# A helical minibinder against acyl carrier protein

The target was a bacterial acyl carrier protein, the small protein that holds growing chains during fatty acid synthesis.

Target sequence: MNDQMSLSNEIQTKVNDLFIKGFEIPSEKLTPTASLYEDLGLDSLDAVDMLVHLEETFKIKVDGERLMEVRTLQNVYDLVAEVARNAGSETVAQHAPALTANV

Starting 90-residue binder: NRILERFREMLERLKEFKKRKDLTREELREAKEEARELLSEIFEIMEERAKAGGNSPNDPDYKEFRELFKEAMDFYRDLREQAKKLEKQQ

The binder laid its second and third helices against a mostly helical face of the target. From helix 2, Leu39 touched target Val48, while Phe43 lay among target Ser44, Ala47, Leu67 and Met68. From helix 3, Phe69, Met73 and Tyr76 covered target Leu67, Leu51 and Val52, respectively. Salt bridges surrounded these contacts, including binder Arg36 with target Asp49 and binder Arg77 with target Glu55.

All structures and outcomes here were computed predictions, and none was measured in a laboratory. Each design was made from the best design so far and compared with it, and swaps were carried forward only when the prediction improved. Every swap was in the binder.

## Glu44 to Ser and Arg77 to Asn

With these swaps, the binder was predicted to hold the target less tightly. Binder Glu44 had hydrogen-bonded to target Ser44. Arg77 had paired with target Glu55, lain against Lys61 and hydrogen-bonded to the Val62 backbone. Both shorter replacements only grazed the target, suggesting insufficient reach, and binder Tyr76 also lost contacts.

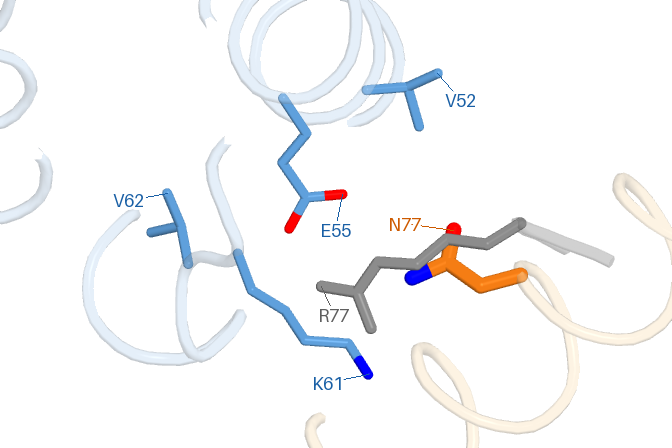
Arg77 to Asn near target Glu55, Lys61 and Val62, with the old side chain gray, the new one orange and target residues blue. In every panel, a dashed line is a polar contact in that particular model; the description keeps to bonds found in a majority of the models.

## Tyr76 to Arg and Arg77 to Val

The complex bearing these swaps was likely far looser, and no reliable pose emerged. Tyr76 had covered target Val48 and Val52 and hydrogen-bonded to Asp49. Arginine probably suited those valines poorly, while valine at 77 could make none of the old polar bonds.

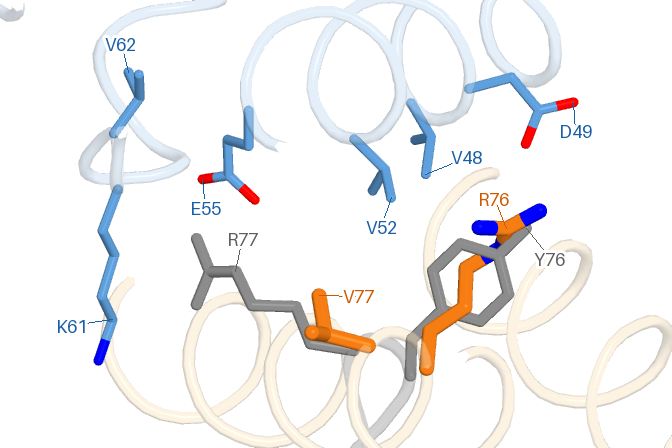
Tyr76 to Arg and Arg77 to Val, laid onto the earlier pose, near target Val48, Val52 and Glu55.

## Ser40 to Phe and Arg66 to Tyr

These swaps weakened predicted binding. On helix 2, Phe40 still touched target Ser44 and Leu45, but binder Glu44 stopped packing against that serine, perhaps through crowding. On helix 3, Tyr66 stayed against target Glu65 but could not reproduce the arginine's salt bridge.

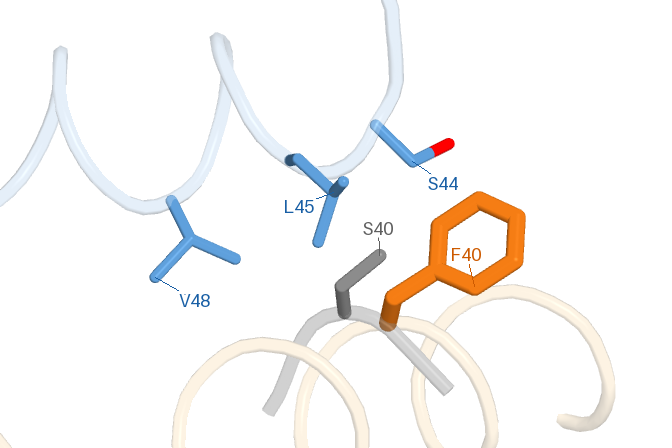
Ser40 to Phe beside target Ser44, Leu45 and Val48.

## Phe69 to Arg and Arg77 to Leu

With this pair, the modelled binder held far less tightly and could not be placed with confidence. A charge replaced the ring that had rested on target Gly64 and Leu67, and a hydrocarbon replaced the partner of target Glu55. Either mismatch could have been responsible.

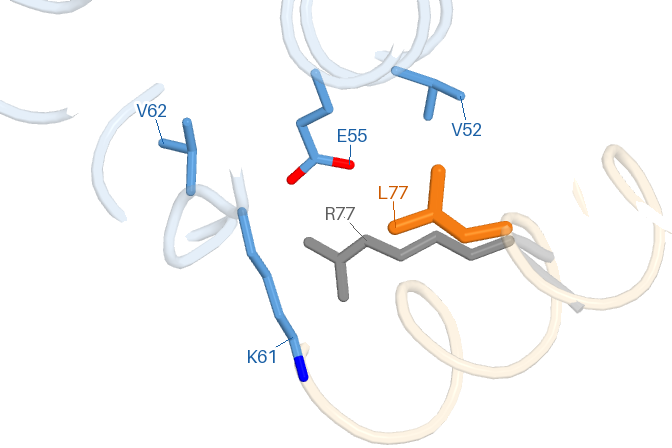
Arg77 to Leu, laid onto the earlier pose, near target Glu55, Lys61 and Val62.

## Arg77 to His and Lys84 to Glu

The resulting complex was likely about as tight as with the best design so far. His77 hydrogen-bonded to target Glu55 and still touched Lys61, while position 84 lost its bridge to target Glu56. New salt bridges, from binder Arg80 to target Glu55 and binder Glu81 to target Lys61, may have offset this and some losses along helix 2.

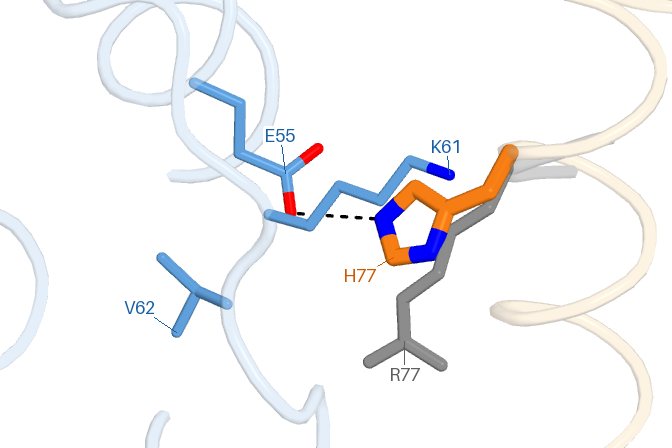
Arg77 to His near target Glu55, Lys61 and Val62, with the old binder laid onto the new pose.

## Leu39 to Gly and Phe69 to Ile

These swaps greatly weakened predicted binding, leaving the pose uncertain. Glycine removed the side chain that had met target Val48 and may have destabilized helix 2. Isoleucine remained nonpolar but offered target Gly64 and Leu67 no broad, flat ring.

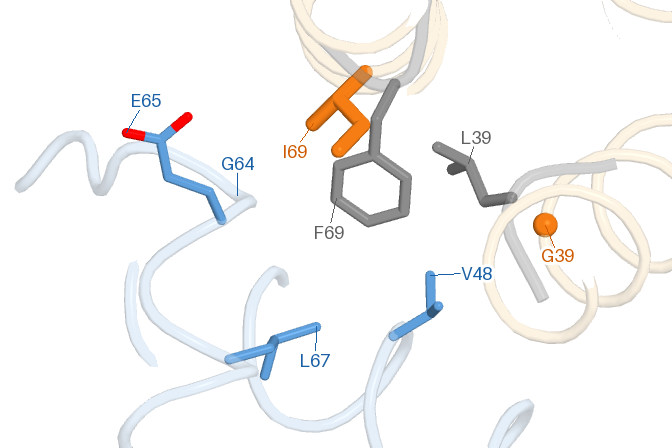
Phe69 to Ile and Leu39 to Gly, laid onto the earlier pose, near target Val48, Gly64 and Leu67.

## Arg36 to Tyr and Glu47 to Met

With these helix 2 swaps, the binder was predicted to bind less tightly. Tyr36 touched target Leu45 and Val48 and hydrogen-bonded to the Leu45 backbone, while Met47 reached target Tyr37 and Met68. These contacts apparently did not repay the lost salt bridges to target Asp49 and Arg71, or binder Tyr76's lost hold on target Val48 and Asp49.

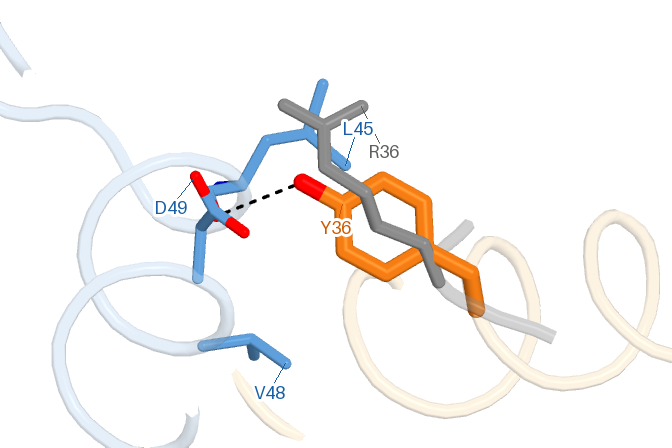
Arg36 to Tyr beside target Leu45, Val48 and Asp49.

## Glu37 to Lys and Glu41 to Gln

The modelled complex was essentially no tighter or looser. Binder position 37 only brushed target Leu45 before and after, and position 41 had no lasting contact. Both lay on the fringe of helix 2, where charge seemed to matter little.

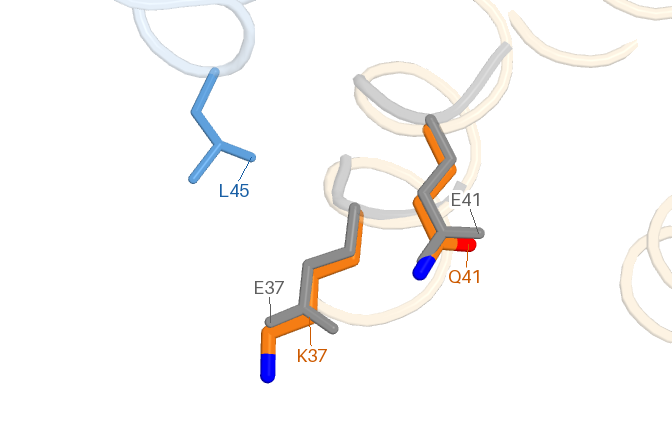
Glu37 to Lys and Glu41 to Gln near target Leu45.

## Phe43 to Ile and Met73 to Ile

This pair weakened predicted binding. Ile43 kept contact with target Ser44 but lost Ala47, Leu67 and Met68. Ile73 retained target Leu51 and added Gly64. The contacts pointed to position 43, where a shorter, branched side chain seemed unable to span the patch.

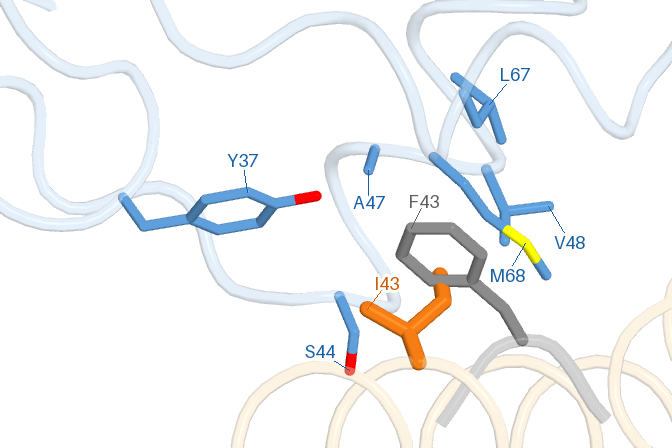
Phe43 to Ile among target Ser44, Ala47, Leu67 and Met68.

## Arg36 to Lys and Asp74 to Glu

With these swaps, the binder appeared to bind about as tightly in the prediction. Lys36 still touched target Leu45 and paired with Asp49, and Glu74, on helix 3, preserved the bridge to target Lys61. Retaining the charges was apparently enough.

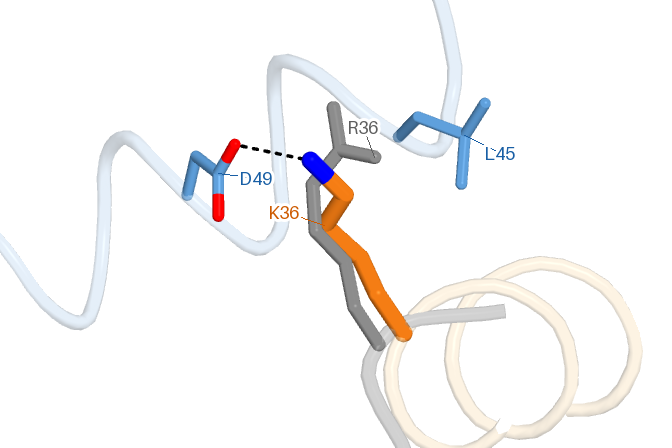
Arg36 to Lys beside target Leu45 and Asp49.

## Arg36 to Tyr and Phe43 to Met

This complex was predicted to be far looser, with no dependable pose. Tyrosine again removed the charge facing target Asp49. Methionine, though hydrophobic, may have been too flexible and narrow to replace the ring against target Leu67 and Met68.

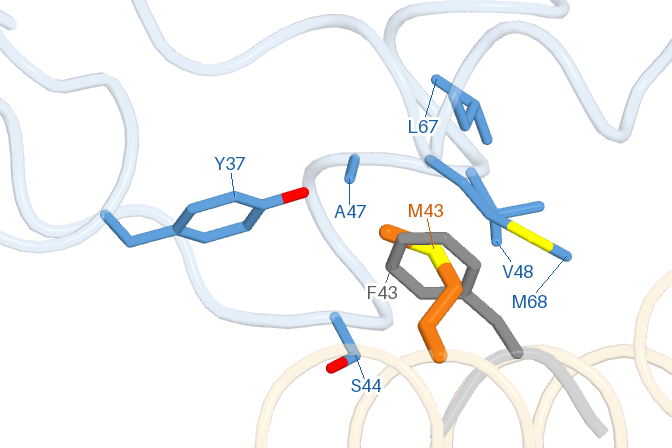
Phe43 to Met near target Ala47, Leu67 and Met68.

## Ser40 to Thr and Arg77 to Leu

These swaps sharply weakened predicted binding, and the binder's placement was unresolved. Threonine added a branch close to target Ser44 and Leu45, while leucine again denied target Glu55 a polar partner. The two effects could not be separated.

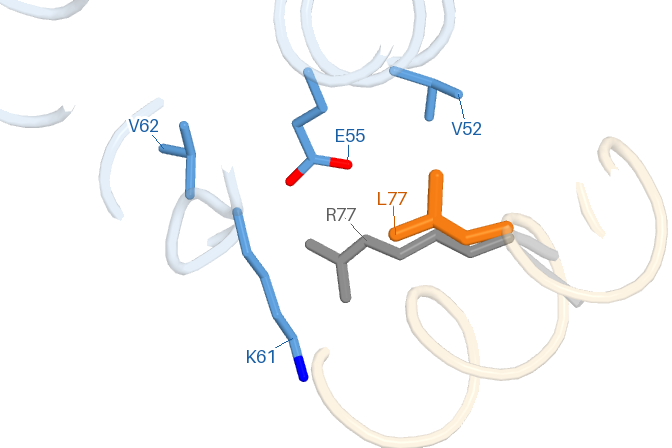
Arg77 to Leu, laid onto the earlier pose, near target Val52, Glu55 and Lys61.

## Phe43 to Ala and Arg80 to Met

With this pair, the modelled binder bound far less tightly. Ala43 only skimmed target Met68, abandoning the rest of the ring's patch. Met80, on helix 3, still touched target Val52 but lost the bridge to Glu56. Central packing and an outer charge pair were thus lost together.

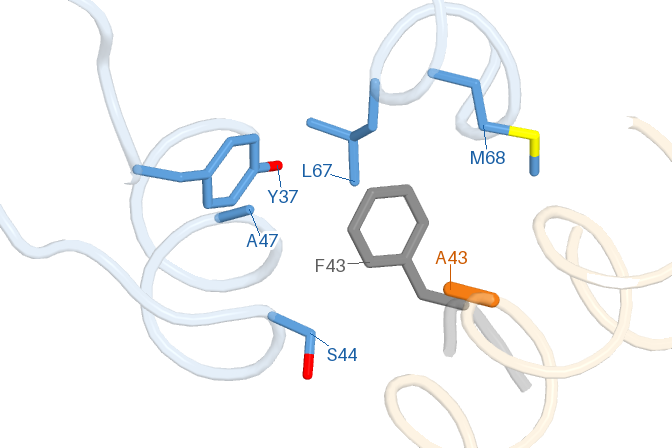
Phe43 to Ala among target Ser44, Ala47, Leu67 and Met68.

## Ser40 to Gly and Glu47 to Asn

The predicted complex was much like the best design so far in tightness. Gly40 made only faint contacts, and binder Glu44 let go of target Ser44. Asn47 left target Met68 and traded its predecessor's salt bridge with Arg71 for a hydrogen bond. The hydrogen bonds to target Ser44 therefore seemed dispensable.

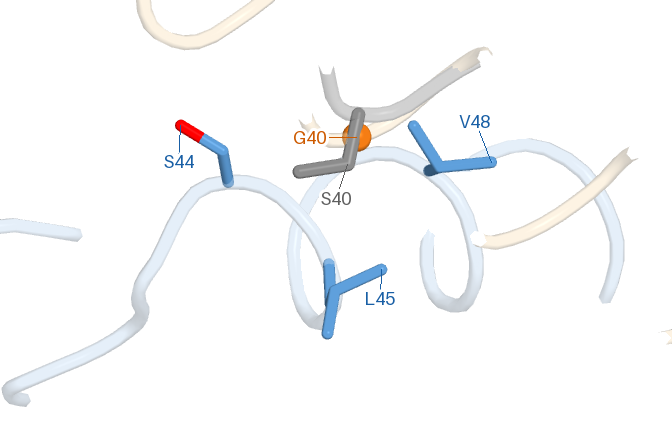
Ser40 to Gly beside target Ser44, Leu45 and Val48.

## Arg66 to Phe and Arg77 to Asn

These swaps greatly weakened predicted binding and yielded no trustworthy pose. They removed the positive charges facing target Glu65 and Glu55. Asparagine at 77 had fared less badly alongside Glu44 to Ser, so the swap at 66 probably contributed.

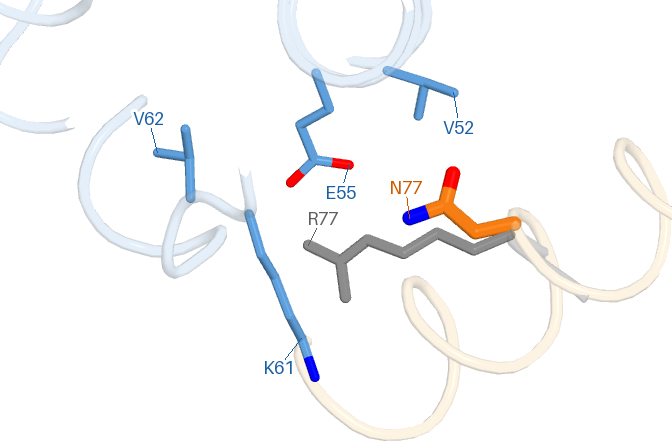
Arg77 to Asn, laid onto the earlier pose, near target Glu55, Lys61 and Val62.

## Ser40 to Ala and Tyr62 to Phe

With these swaps, the binder was predicted to bind more tightly. Ala40 gave up a hydrogen bond but stayed against target Ser44 and Leu45. On helix 3, Phe62 settled onto target Met68, which the tyrosine had only brushed. Shedding hydroxyls may have suited these largely nonpolar surroundings, though neither swap was tested alone. Both were carried forward in the new best design so far.

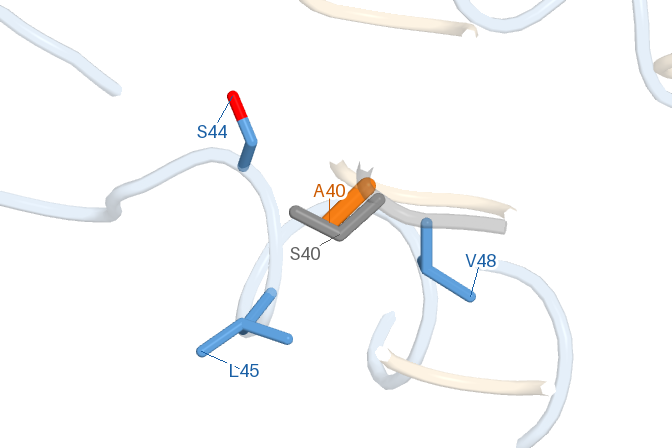
Ser40 to Ala beside target Ser44, Leu45 and Val48.

## Glu44 to Gln and Arg77 to Lys

The complex bearing these swaps was likely looser. Binder Gln44 lost the hydrogen bond to target Ser44. Lys77 kept the bonds to target Glu55 and the Val62 backbone but left Lys61. Since the main bonds at 77 survived, and Glu44's bond had earlier been lost harmlessly, the contacts did not fully explain the result.

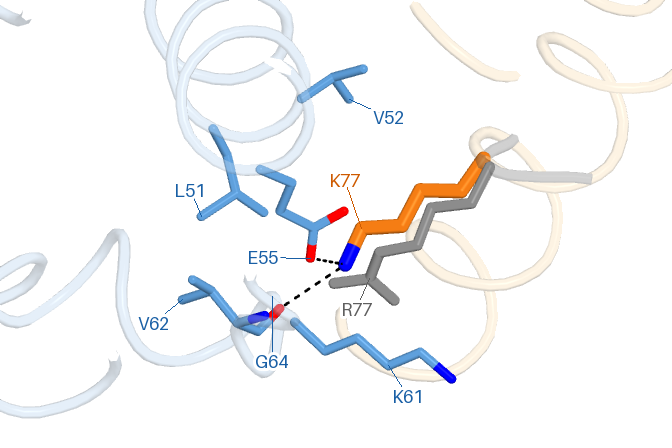
Arg77 to Lys near target Glu55, Lys61 and Val62.

## Met73 to Gln and Asp74 to Glu

These swaps improved predicted binding and were both carried forward. Met73 had rested on target Leu51, whereas Gln73 hydrogen-bonded to target Glu55 and the backbones of Val62 and Gly64. Glu74 lost steady contact, and binder Tyr76 released target Val48 and Asp49. Asp74 to Glu had earlier appeared in a neutral pair, so the amide's new bonds were the likelier, though unproven, source of the gain.

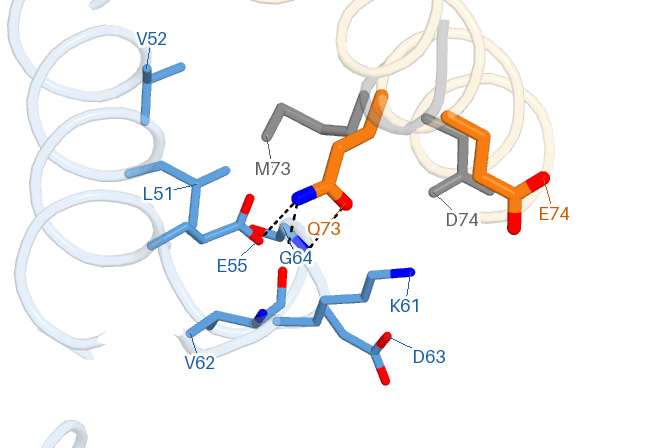
Met73 to Gln and Asp74 to Glu near target Leu51, Glu55, Val62 and Gly64.

## Tyr76 to Ile and Arg77 to Met

With this pair, the binder was predicted to bind far less tightly. Ile76 still touched target Val52, but Met77 lost the bonds to target Glu55 and Val62. Binder Gln73 also lost its bond to the target's Gly64 backbone, suggesting that the disruption spread through the polar network.

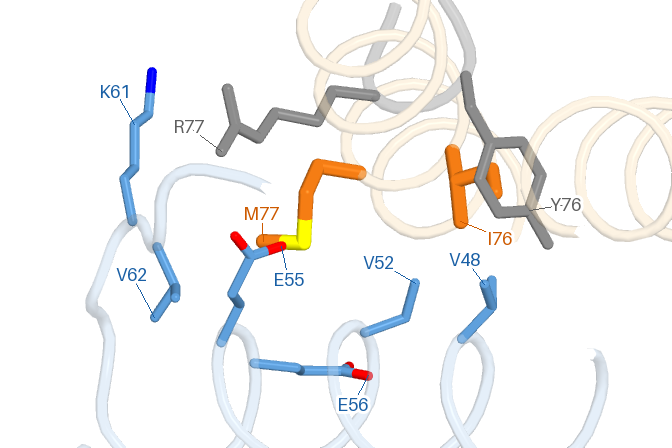
Arg77 to Met and Tyr76 to Ile near target Val52, Glu55 and Val62.

## What the target wanted

The best design overall carried Ser40 to Ala, Tyr62 to Phe, Met73 to Gln and Asp74 to Glu. Its interface was confidently modelled, and its predicted binding was far better than the start's.

Final sequence: NRILERFREMLERLKEFKKRKDLTREELREAKEEARELLAEIFEIMEERAKAGGNSPNDPDFKEFRELFKEAQEFYRDLREQAKKLEKQQ

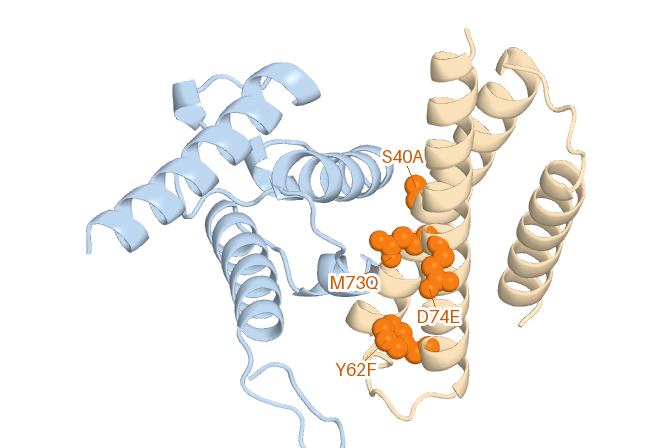
The final complex, with the target pale blue, the binder pale orange and the side chains that differ from the start as orange spheres.

Because swaps came in pairs, preferences at single positions remained inferences. The predictions favored a nonpolar center, with binder Phe43 spanning target Ala47, Leu67 and Met68, Phe62 against Met68, and Phe69 over Gly64. Binder Leu39 and Tyr76 covered target Val48 and Val52. Position 40 did best with a small side chain such as alanine.

Near target Glu55 and the Val62 backbone, the predictions favored polar side chains with enough reach: glutamine at binder position 73 and arginine at 77, where histidine was tolerated in one pairing. They also favored keeping positive charges at binder positions 36, 66 and 80, facing target Asp49, Glu65 and Glu56, and a polar partner for target Arg71 at 47.

The changes to avoid, on these predictions, were replacing the rings at binder positions 43, 69 or 76, adding bulk at 40, and trading the charges at 36, 66 or 80 for uncharged bulk. Every design with a nonpolar side chain at 77 was predicted to bind far more weakly.